Researcher: The target is the energy transducer TonB, with this sequence: MEEGDGEPFEEPGFGAAYLNNPPPEYPRISQRRREQGTVVLWVSVAADGSPVNWRVERSSGHERLDDAALEAVSGWRFEPARRGNRPVAASVLVPMEFRLQ

The starting minibinder is: QSEAEAELYAFFPMSRSLYEKLLELSRRSGISMDEIISEFFREMREAARAAGGSSSSSASARAAALADSRAFSEFLDRRRRQ

Structure prediction before any mutation:
Amino acid sequence: MEEGDGEPFEEPGFGAAYLNNPPPEYPRISQRRREQGTVVLWVSVAADGSPVNWRVERSSGHERLDDAALEAVSGWRFEPARRGNRPVAASVLVPMEFRLQ
Amino acid sequence: QSEAEAELYAFFPMSRSLYEKLLELSRRSGISMDEIISEFFREMREAARAAGGSSSSSASARAAALADSRAFSEFLDRRRRQ
């Protein structure tokens, strides 16, 4: 089976400083209760970099943390996925670790 | 008291296939997915500190910059071989 195009595929990105993606706010109640965990979000990213849809793929075990992560991602901007130099729509998973010192 | 600190969030892009690899390792090893990801971020913070960071908040920011899907894939491959 042939691979097809041979052009490299790059996942959508969200960490570059120019995107200005703020981290989620750690809920105060979660801080007081020492709630921690990792949530995995699924995000559908359009070719222009805008998030089109998002959901919890795997819960952190704490709904309050999951909701904080969703709220943050809903306002993020992404670098779109690319096939060679062409931006394309693609989805990406975003694990977020909430950890207290 | 500070609000949530930068090290309180660690995230990177992950393909579905990479996620499946993580889940398989978790099942085989008996180590939770959360713990595997936490170990990865500890390794990234250690690497950032070794690169010359002077403060822990600086180290966390550099660790976030080092964490990506390629680094995580290599991390998982190393653990699978161990």
């Amino acid at each position: 089976m042939e691979e097809g195009d041979g052009e490299p595929f790059e996942e959508p990105g969200f960490g570059a400083a120019y995107l200005n993606n703020p981290p989620p706010e750690y809920p105060r109640i979660s801080q007081r209760r020492r709630e921690q965990g990792t949530v995995v979000l699924w995000v559908s990213v359009a070719a222009d970099g805008s998030p089109v849809n998002w959901r919890v793929e795997r819960s952190s075990g704490h709904e309050r943390l999951d909701d904080a992560a969703l709220e943050a991602v809903s306002g993020w901007r992404f670098e779109p996925a690319r096939r060679g130099n062409r931006p394309v729509a693609a989805s990406v998973l975003v694990p977020m670790e909430f950890r207290l010192q | 008291q500070s609000e949530a600190e930068a090290e309180l969030y660690a995230f990177f892009p992950m393909s579905r296939s990479l996620y499946e690899k993580l889940l398989e390792l978790s099942r085989r090893s008996g180590i939770s997915m959360d713990e595997i990801i936490s170990e990865f971020f500890r390794e990234m913070r250690e690497a950032a500190r070794a690169a010359g960071g002077s403060s822990s908040s600086s180290a966390s920011a550099r660790a976030a910059a080092l964490a990506d899907s390629r680094a995580f894939s290599e991390f998982l491959d190393r653990r699978r071989r161990q």

Modeller: The interfaces are model-generated and the binding effects are predicted from them, so neither is measured.

Researcher: In what direction, if any, would the binder swaps Tyr19Ile + Asp34Met move binding?

Modeller: Sharply downward, by prediction. In the starting binder, Tyr19 in helix 1 rests against target Val40 and Leu93, while Asp34 in helix 2 grazes target Thr38. The variant cannot be placed reliably. Isoleucine may cover that hydrophobic strand surface less well than a broad ring, though either swap could be responsible.

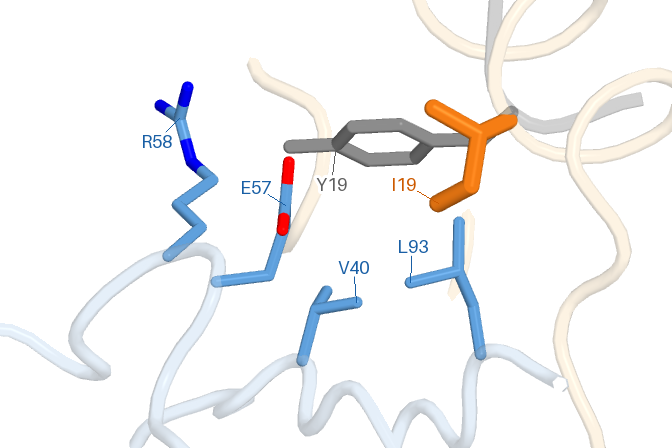
Tyr19Ile overlaid on the earlier pose, with the old side chain gray, the new one orange, and target Val40, Glu57, Arg58 and Leu93 blue. Throughout, dashed lines are the polar contacts of just the one model drawn; some don't hold up in repeat predictions, and the text doesn't count them.

Researcher: Does the Phe11Ser + Met33Leu variant hold the target more tightly?

Modeller: Yes, as modelled, and it becomes the running best. Loop position 11 trades packing against target Phe14, Pro95 and Met96 for light contact with Phe14 and Gly15. In helix 2, Leu33 keeps target Arg58 but loses Val40. Gains elsewhere may compensate: binder Asp34 forms a salt bridge with Arg58, and binder Leu8 and Phe41 reach target Pro23 and Pro95, respectively.

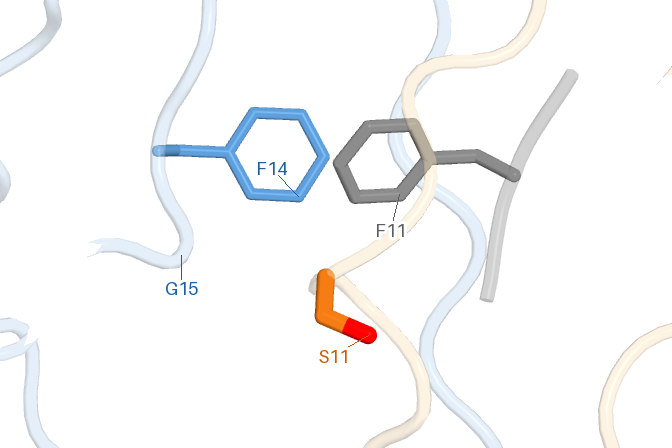
Phe11Ser beside target Phe14 and Gly15, with the old binder overlaid on the new pose.

Researcher: What consequence does Met14Ala + Leu33Phe have for binding?

Modeller: Predicted binding becomes weaker. Alanine at loop position 14 keeps the backbone hydrogen bond to target Leu93 but lacks methionine's reach to target Val40. Binder Phe33 still meets target Arg58, so the shortened side chain seems the likelier cause.

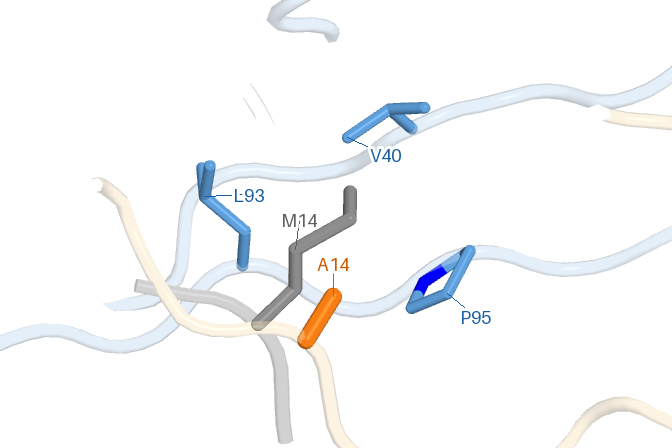
Met14Ala with target Val40, Leu93 and Pro95.

Researcher: I only have budget for variants that improve binding. Does Glu7Trp + Pro13Tyr qualify?

Modeller: It doesn't; predicted binding goes down. In the binder's loop, position 7 loses its backbone hydrogen bond to target Glu97. Tyr13 exchanges proline's contact with target Phe14 for a wider patch including Phe78, Val92 and Val94, plus hydrogen bonds to the target backbone. Those additions apparently don't cover the losses.

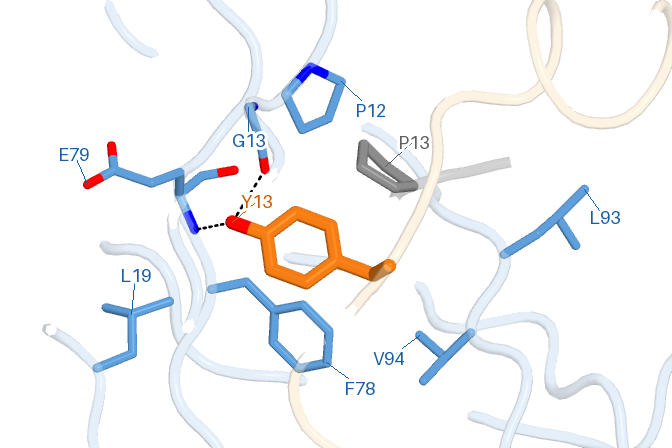
Pro13Tyr with target Pro12, Gly13, Phe78, Glu79 and Val94.

Researcher: Which way would Tyr19Asp + Asp34Gln move binding?

Modeller: Far downward in the prediction, with no dependable pose. The pair removes both the ring lying against target Val40, Glu57 and Leu93 and the charge that pairs with target Arg58. Either loss could matter.

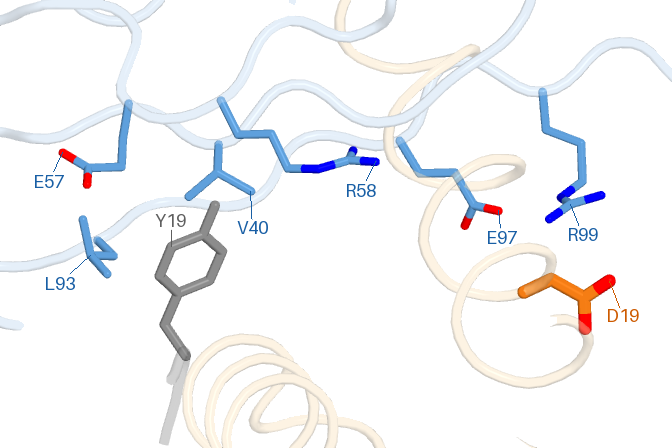
Tyr19Asp overlaid on the earlier pose, near target Val40, Glu57, Arg58 and Leu93.

Researcher: Does Glu3Val + Glu5Asp + Ser38Ala tighten the hold?

Modeller: Seemingly not; the computed grip stays similar, and the running best stands. Loop positions 3 and 5 are peripheral before and after. In helix 2, Ala38 gives up serine's hydrogen bonds to target Glu97 and Arg99, suggesting they are dispensable here.

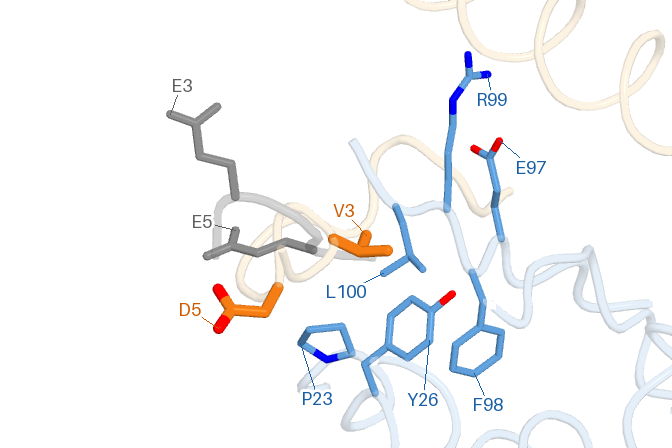
Glu5Asp and Glu3Val near target Tyr26 and Arg99, with the old binder overlaid on the new pose.

Researcher: What does Tyr19Ala + Asp34Ser + Phe41Leu do to binding?

Modeller: It is predicted to become much weaker, and no trustworthy pose emerges. The binder again loses its Tyr19 ring and its salt bridge to target Arg58, now along with the helix 2 ring that meets target Pro95. Their contributions cannot be separated.

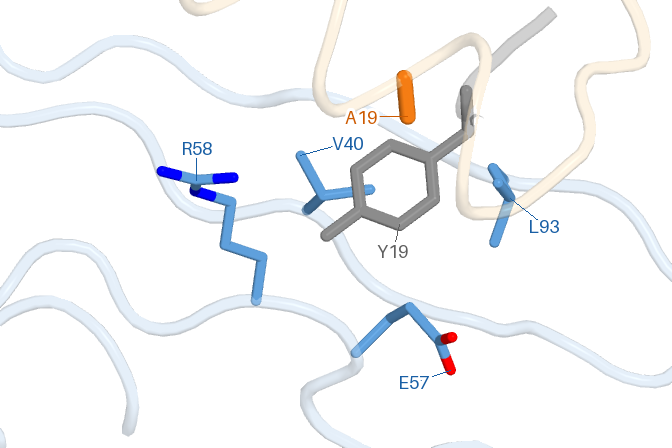
Tyr19Ala with target Val40, Glu57, Arg58 and Leu93.

Researcher: Does Leu8Glu + Ser60Glu + Ala65Pro earn a place in my budget?

Modeller: It does; predicted binding goes up, making this the running best. The contacts don't explain why. Binder position 8 stops packing against target Pro23, Pro24, Trp76 and Met96, and binder Phe41 leaves target Pro95. Neither Glu60 in helix 3 nor loop residue Pro65 touches the target consistently.

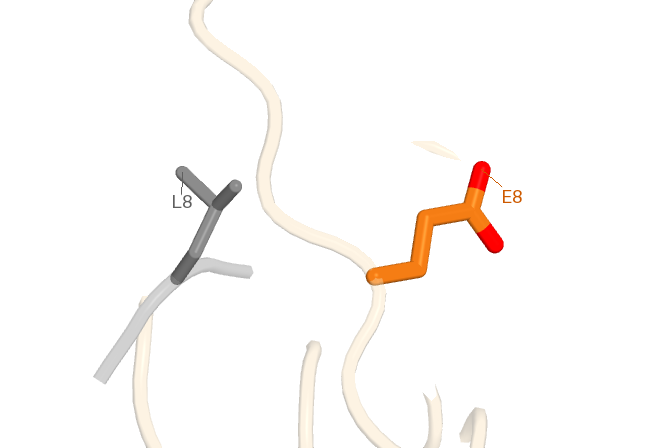
Leu8Glu, with the old binder overlaid on the new pose and no target residue close enough to draw.

Researcher: In what direction would Pro13Trp + Ile37Trp take binding?

Modeller: Downward, as computed. Binder Trp13 leaves target Phe14 and spreads over a patch including Trp76, Phe78 and Val94. In helix 2, Trp37 keeps target Thr38 and adds Val40 and Pro95. But the binder moves, and its Ser11 and Asp34 lose hydrogen bonds to the target backbone. The bulk may disturb the fit.

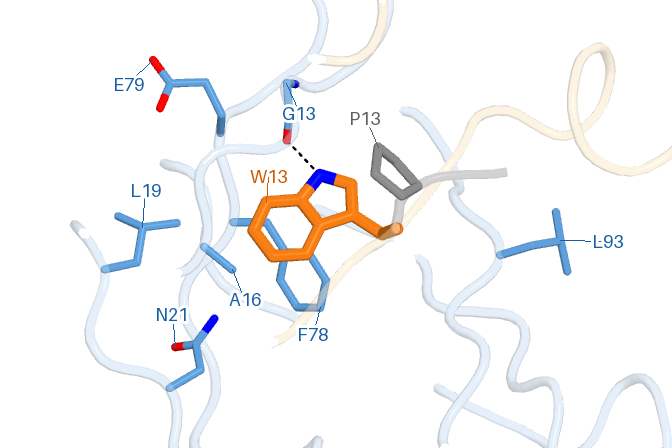
Pro13Trp with target Gly13, Leu19 and Phe78.

Researcher: Does the Ala10Phe + Ala63Ser variant grip more tightly?

Modeller: Yes, by prediction, and it becomes the running best. Neither loop position 10 nor position 63 in helix 3 has a lasting target contact before or after. Binder Arg16 gains packing against target Leu93, so the benefit may be indirect.

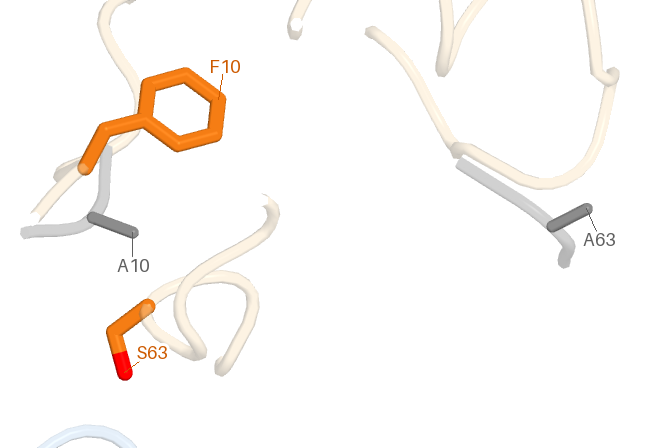
Ala10Phe and Ala63Ser, with no target residue close enough to draw.

Researcher: What consequence does Ser2Asp + Tyr9Phe + Ala64Thr have?

Modeller: Essentially none for predicted binding, so these loop swaps are not kept. Position 2 stays unengaged and 64 still skims target Gly15. Binder Phe9 keeps target Pro23 and Pro24 and adds Trp76 and Met96, while binder Arg45 gains a salt bridge to target Glu97. The added contacts bring no net benefit.

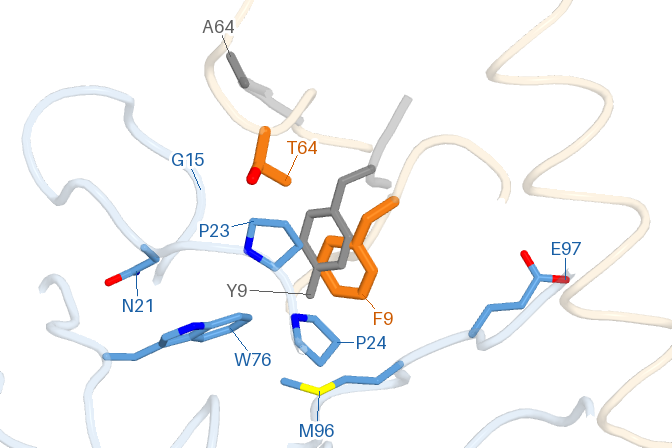
Tyr9Phe and Ala64Thr with target Gly15, Pro23, Pro24, Trp76 and Met96.

Researcher: Does Met14Phe + Tyr19Arg qualify as an improvement?

Modeller: It doesn't; predicted binding falls steeply, leaving no reliable pose. Both original side chains lie against target Leu93. A rigid ring at 14 and a charged group at 19 may suit that hydrophobic surface poorly.

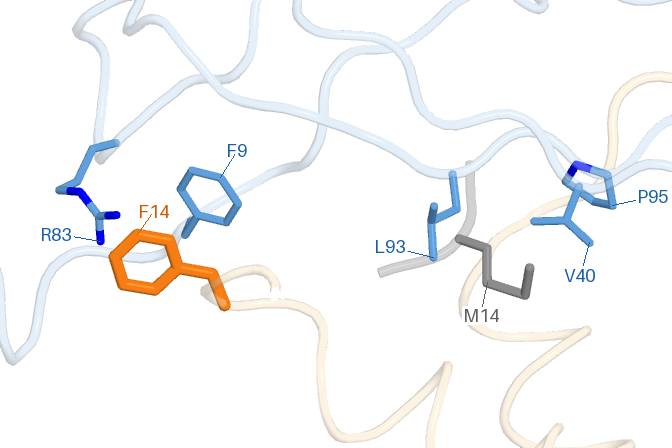
Met14Phe overlaid on the earlier pose, near target Val40, Leu93 and Pro95.

Researcher: Which way, if any, would Leu33Phe + Phe41Leu move binding?

Modeller: Neither; predicted binding stays put, as does the running best. Binder position 33 keeps target Arg58 and trades Thr38 for Val40, while 41 still meets target Glu97. Both seem tolerant of another hydrophobic residue, which points toward Met14Ala as the problem in its earlier pairing with Leu33Phe.

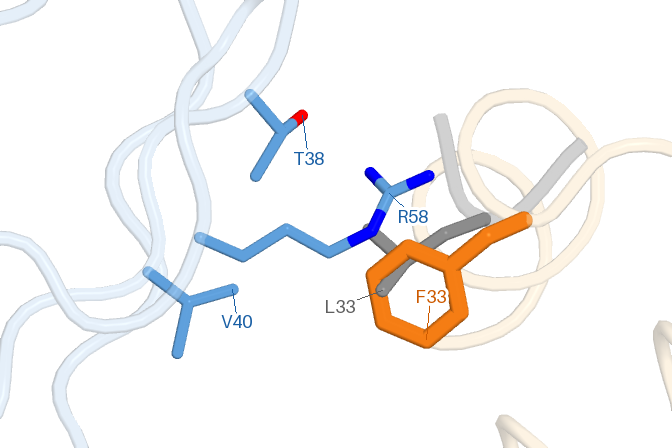
Leu33Phe with target Thr38, Val40 and Arg58.

Researcher: Does Gln1Leu + Pro13Met give a tighter hold?

Modeller: Seemingly not; the modelled grip loosens greatly. The binder's first residue loses only a faint contact with target Gln101. Met13 keeps target Phe14 and adds Pro12, Gly13 and Val92, but binder Ser11 loses its hydrogen bond to the target Pro95 backbone. Proline's rigidity may keep this loop in shape.

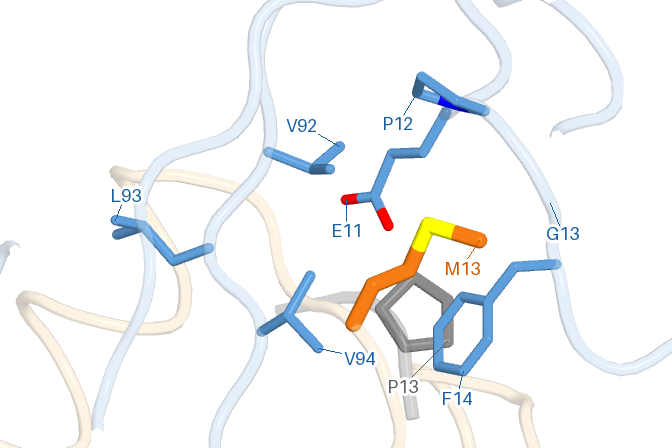
Pro13Met with target Pro12, Gly13, Phe14 and Val92.

Researcher: How does Ala6Glu + Glu7Pro affect binding?

Modeller: Predicted binding becomes stronger, and this is now the running best. Neither new loop residue engages the target steadily, and the old Glu7 only brushed target Arg99. However, binder Phe10 takes over from Tyr9 on target Pro23 and Pro24 and also reaches Trp76. The swaps may favor a loop shape that presents its ring to this nonpolar patch.

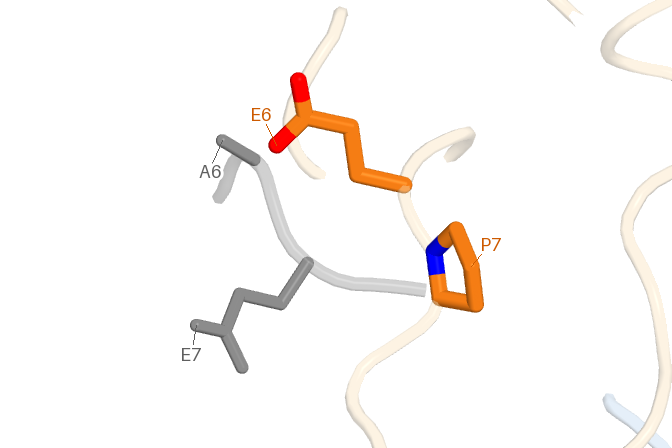
Glu7Pro and Ala6Glu, with the old binder overlaid on the new pose and no target residue close enough to draw.

Researcher: Is Glu8His + Phe10Met + Ser38Ile worth my budget?

Modeller: No; expected binding drops sharply. Binder position 8 stays marginal, while Met10 loses the ring's packing and a backbone hydrogen bond to target Glu97. Ile38 replaces serine's hydrogen bonds with packing against Glu97. The binder shifts, and its Leu33 and Asp34 lose contacts with target Thr38. Losing the ring plausibly contributes.

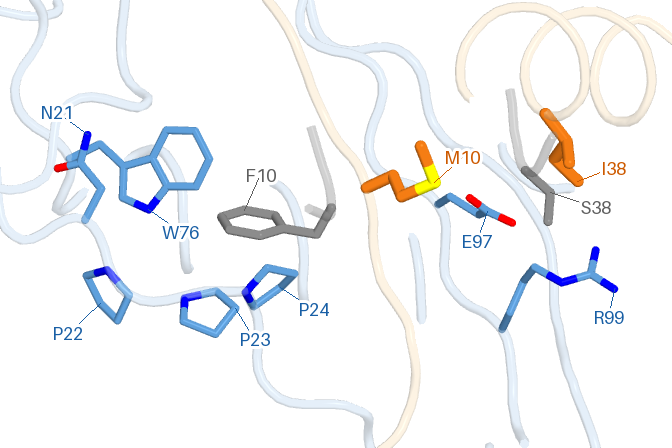
Phe10Met and Ser38Ile with target Pro23, Pro24, Trp76, Glu97 and Arg99.

Researcher: In what direction would Phe10Leu + Pro13Tyr move binding?

Modeller: Steeply downward, by prediction. Binder Leu10 keeps the backbone bond to target Glu97 but leaves Pro23, Pro24 and Trp76. Tyr13 keeps target Phe14 and adds Val92, yet the pose changes and binder Ser11 loses its bond to target Pro95. Both swaps may unsettle the loop.

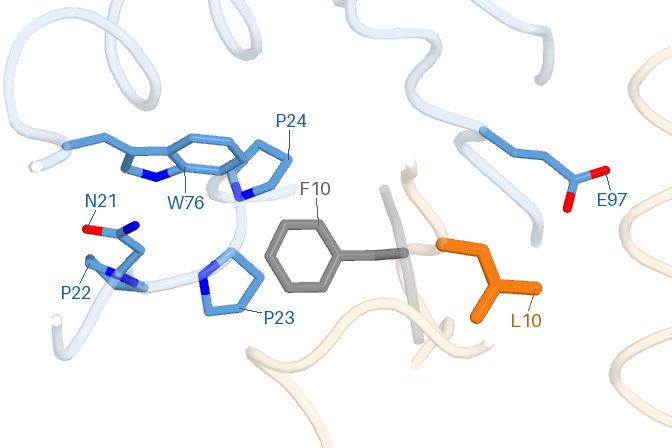
Phe10Leu with target Pro23, Pro24, Trp76 and Glu97.

Researcher: Does the Glu8Tyr + Phe10Tyr + Ser11Leu variant hold on more tightly?

Modeller: Seemingly not; its predicted grip is far looser. Binder Tyr8 gains contacts with target Arg99 and Gln101, but Tyr10 leaves the patch phenylalanine occupied. Leu11 reaches target Trp76 but lacks the hydroxyl for bonding to target Pro95. The binder is repositioned and helix 2 loses contacts, which may add to the cost.

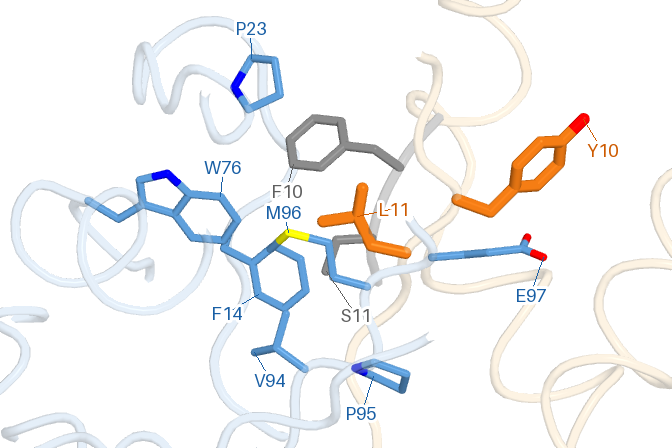
Phe10Tyr and Ser11Leu with target Phe14, Pro23, Trp76, Pro95 and Glu97.

Researcher: Which candidate is best overall?

Modeller: The one combining Phe11Ser + Met33Leu, Leu8Glu + Ser60Glu + Ala65Pro, Ala10Phe + Ala63Ser and Ala6Glu + Glu7Pro. It is predicted to bind far better than the start, with a confidently modelled interface: QSEAEEPEYFSFPMSRSLYEKLLELSRRSGISLDEIISEFFREMREAARAAGGSSSSSAEARSAPLADSRAFSEFLDRRRRQ

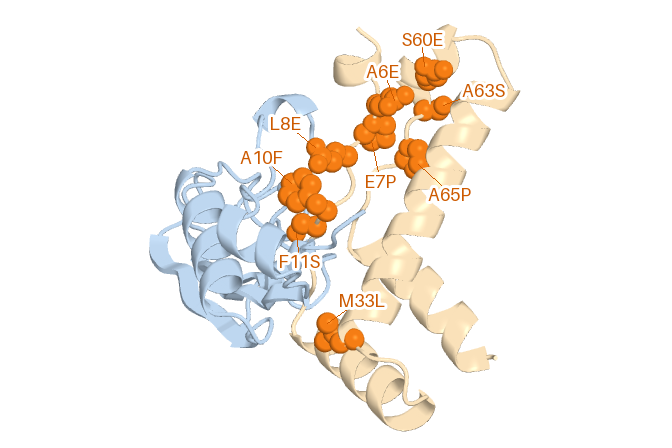
The final complex, with the target pale blue, the binder pale orange and side chains that differ from the start as orange spheres.

Researcher: What does this target want from a binder?

Modeller: The predictions favor a well-seated loop: Phe10 against target Pro23, Pro24 and Trp76, a small polar Ser11 bonding to the target Pro95 backbone, and a compact Pro13 against target Phe14. A long, flexible Met14 covers target Leu93 and Pro95, and backbone hydrogen bonds tie the loop to target Leu93 and Glu97.

On the helices, they favor aromatic Tyr19 over target Val40 and Leu93, and complementary charges: binder Arg16, Asp34 and Glu35 opposite target Glu57, Arg58 and Arg99, respectively. Binder positions 33 and 41 seem to accept leucine or phenylalanine, and 38 serine or alanine.

They argue against replacing binder Tyr19 or Phe10, enlarging Pro13, or shortening Met14, though the swaps come in groups and each preference is an inference. Above all, they disfavor extra contacts that displace the binder from those it already makes.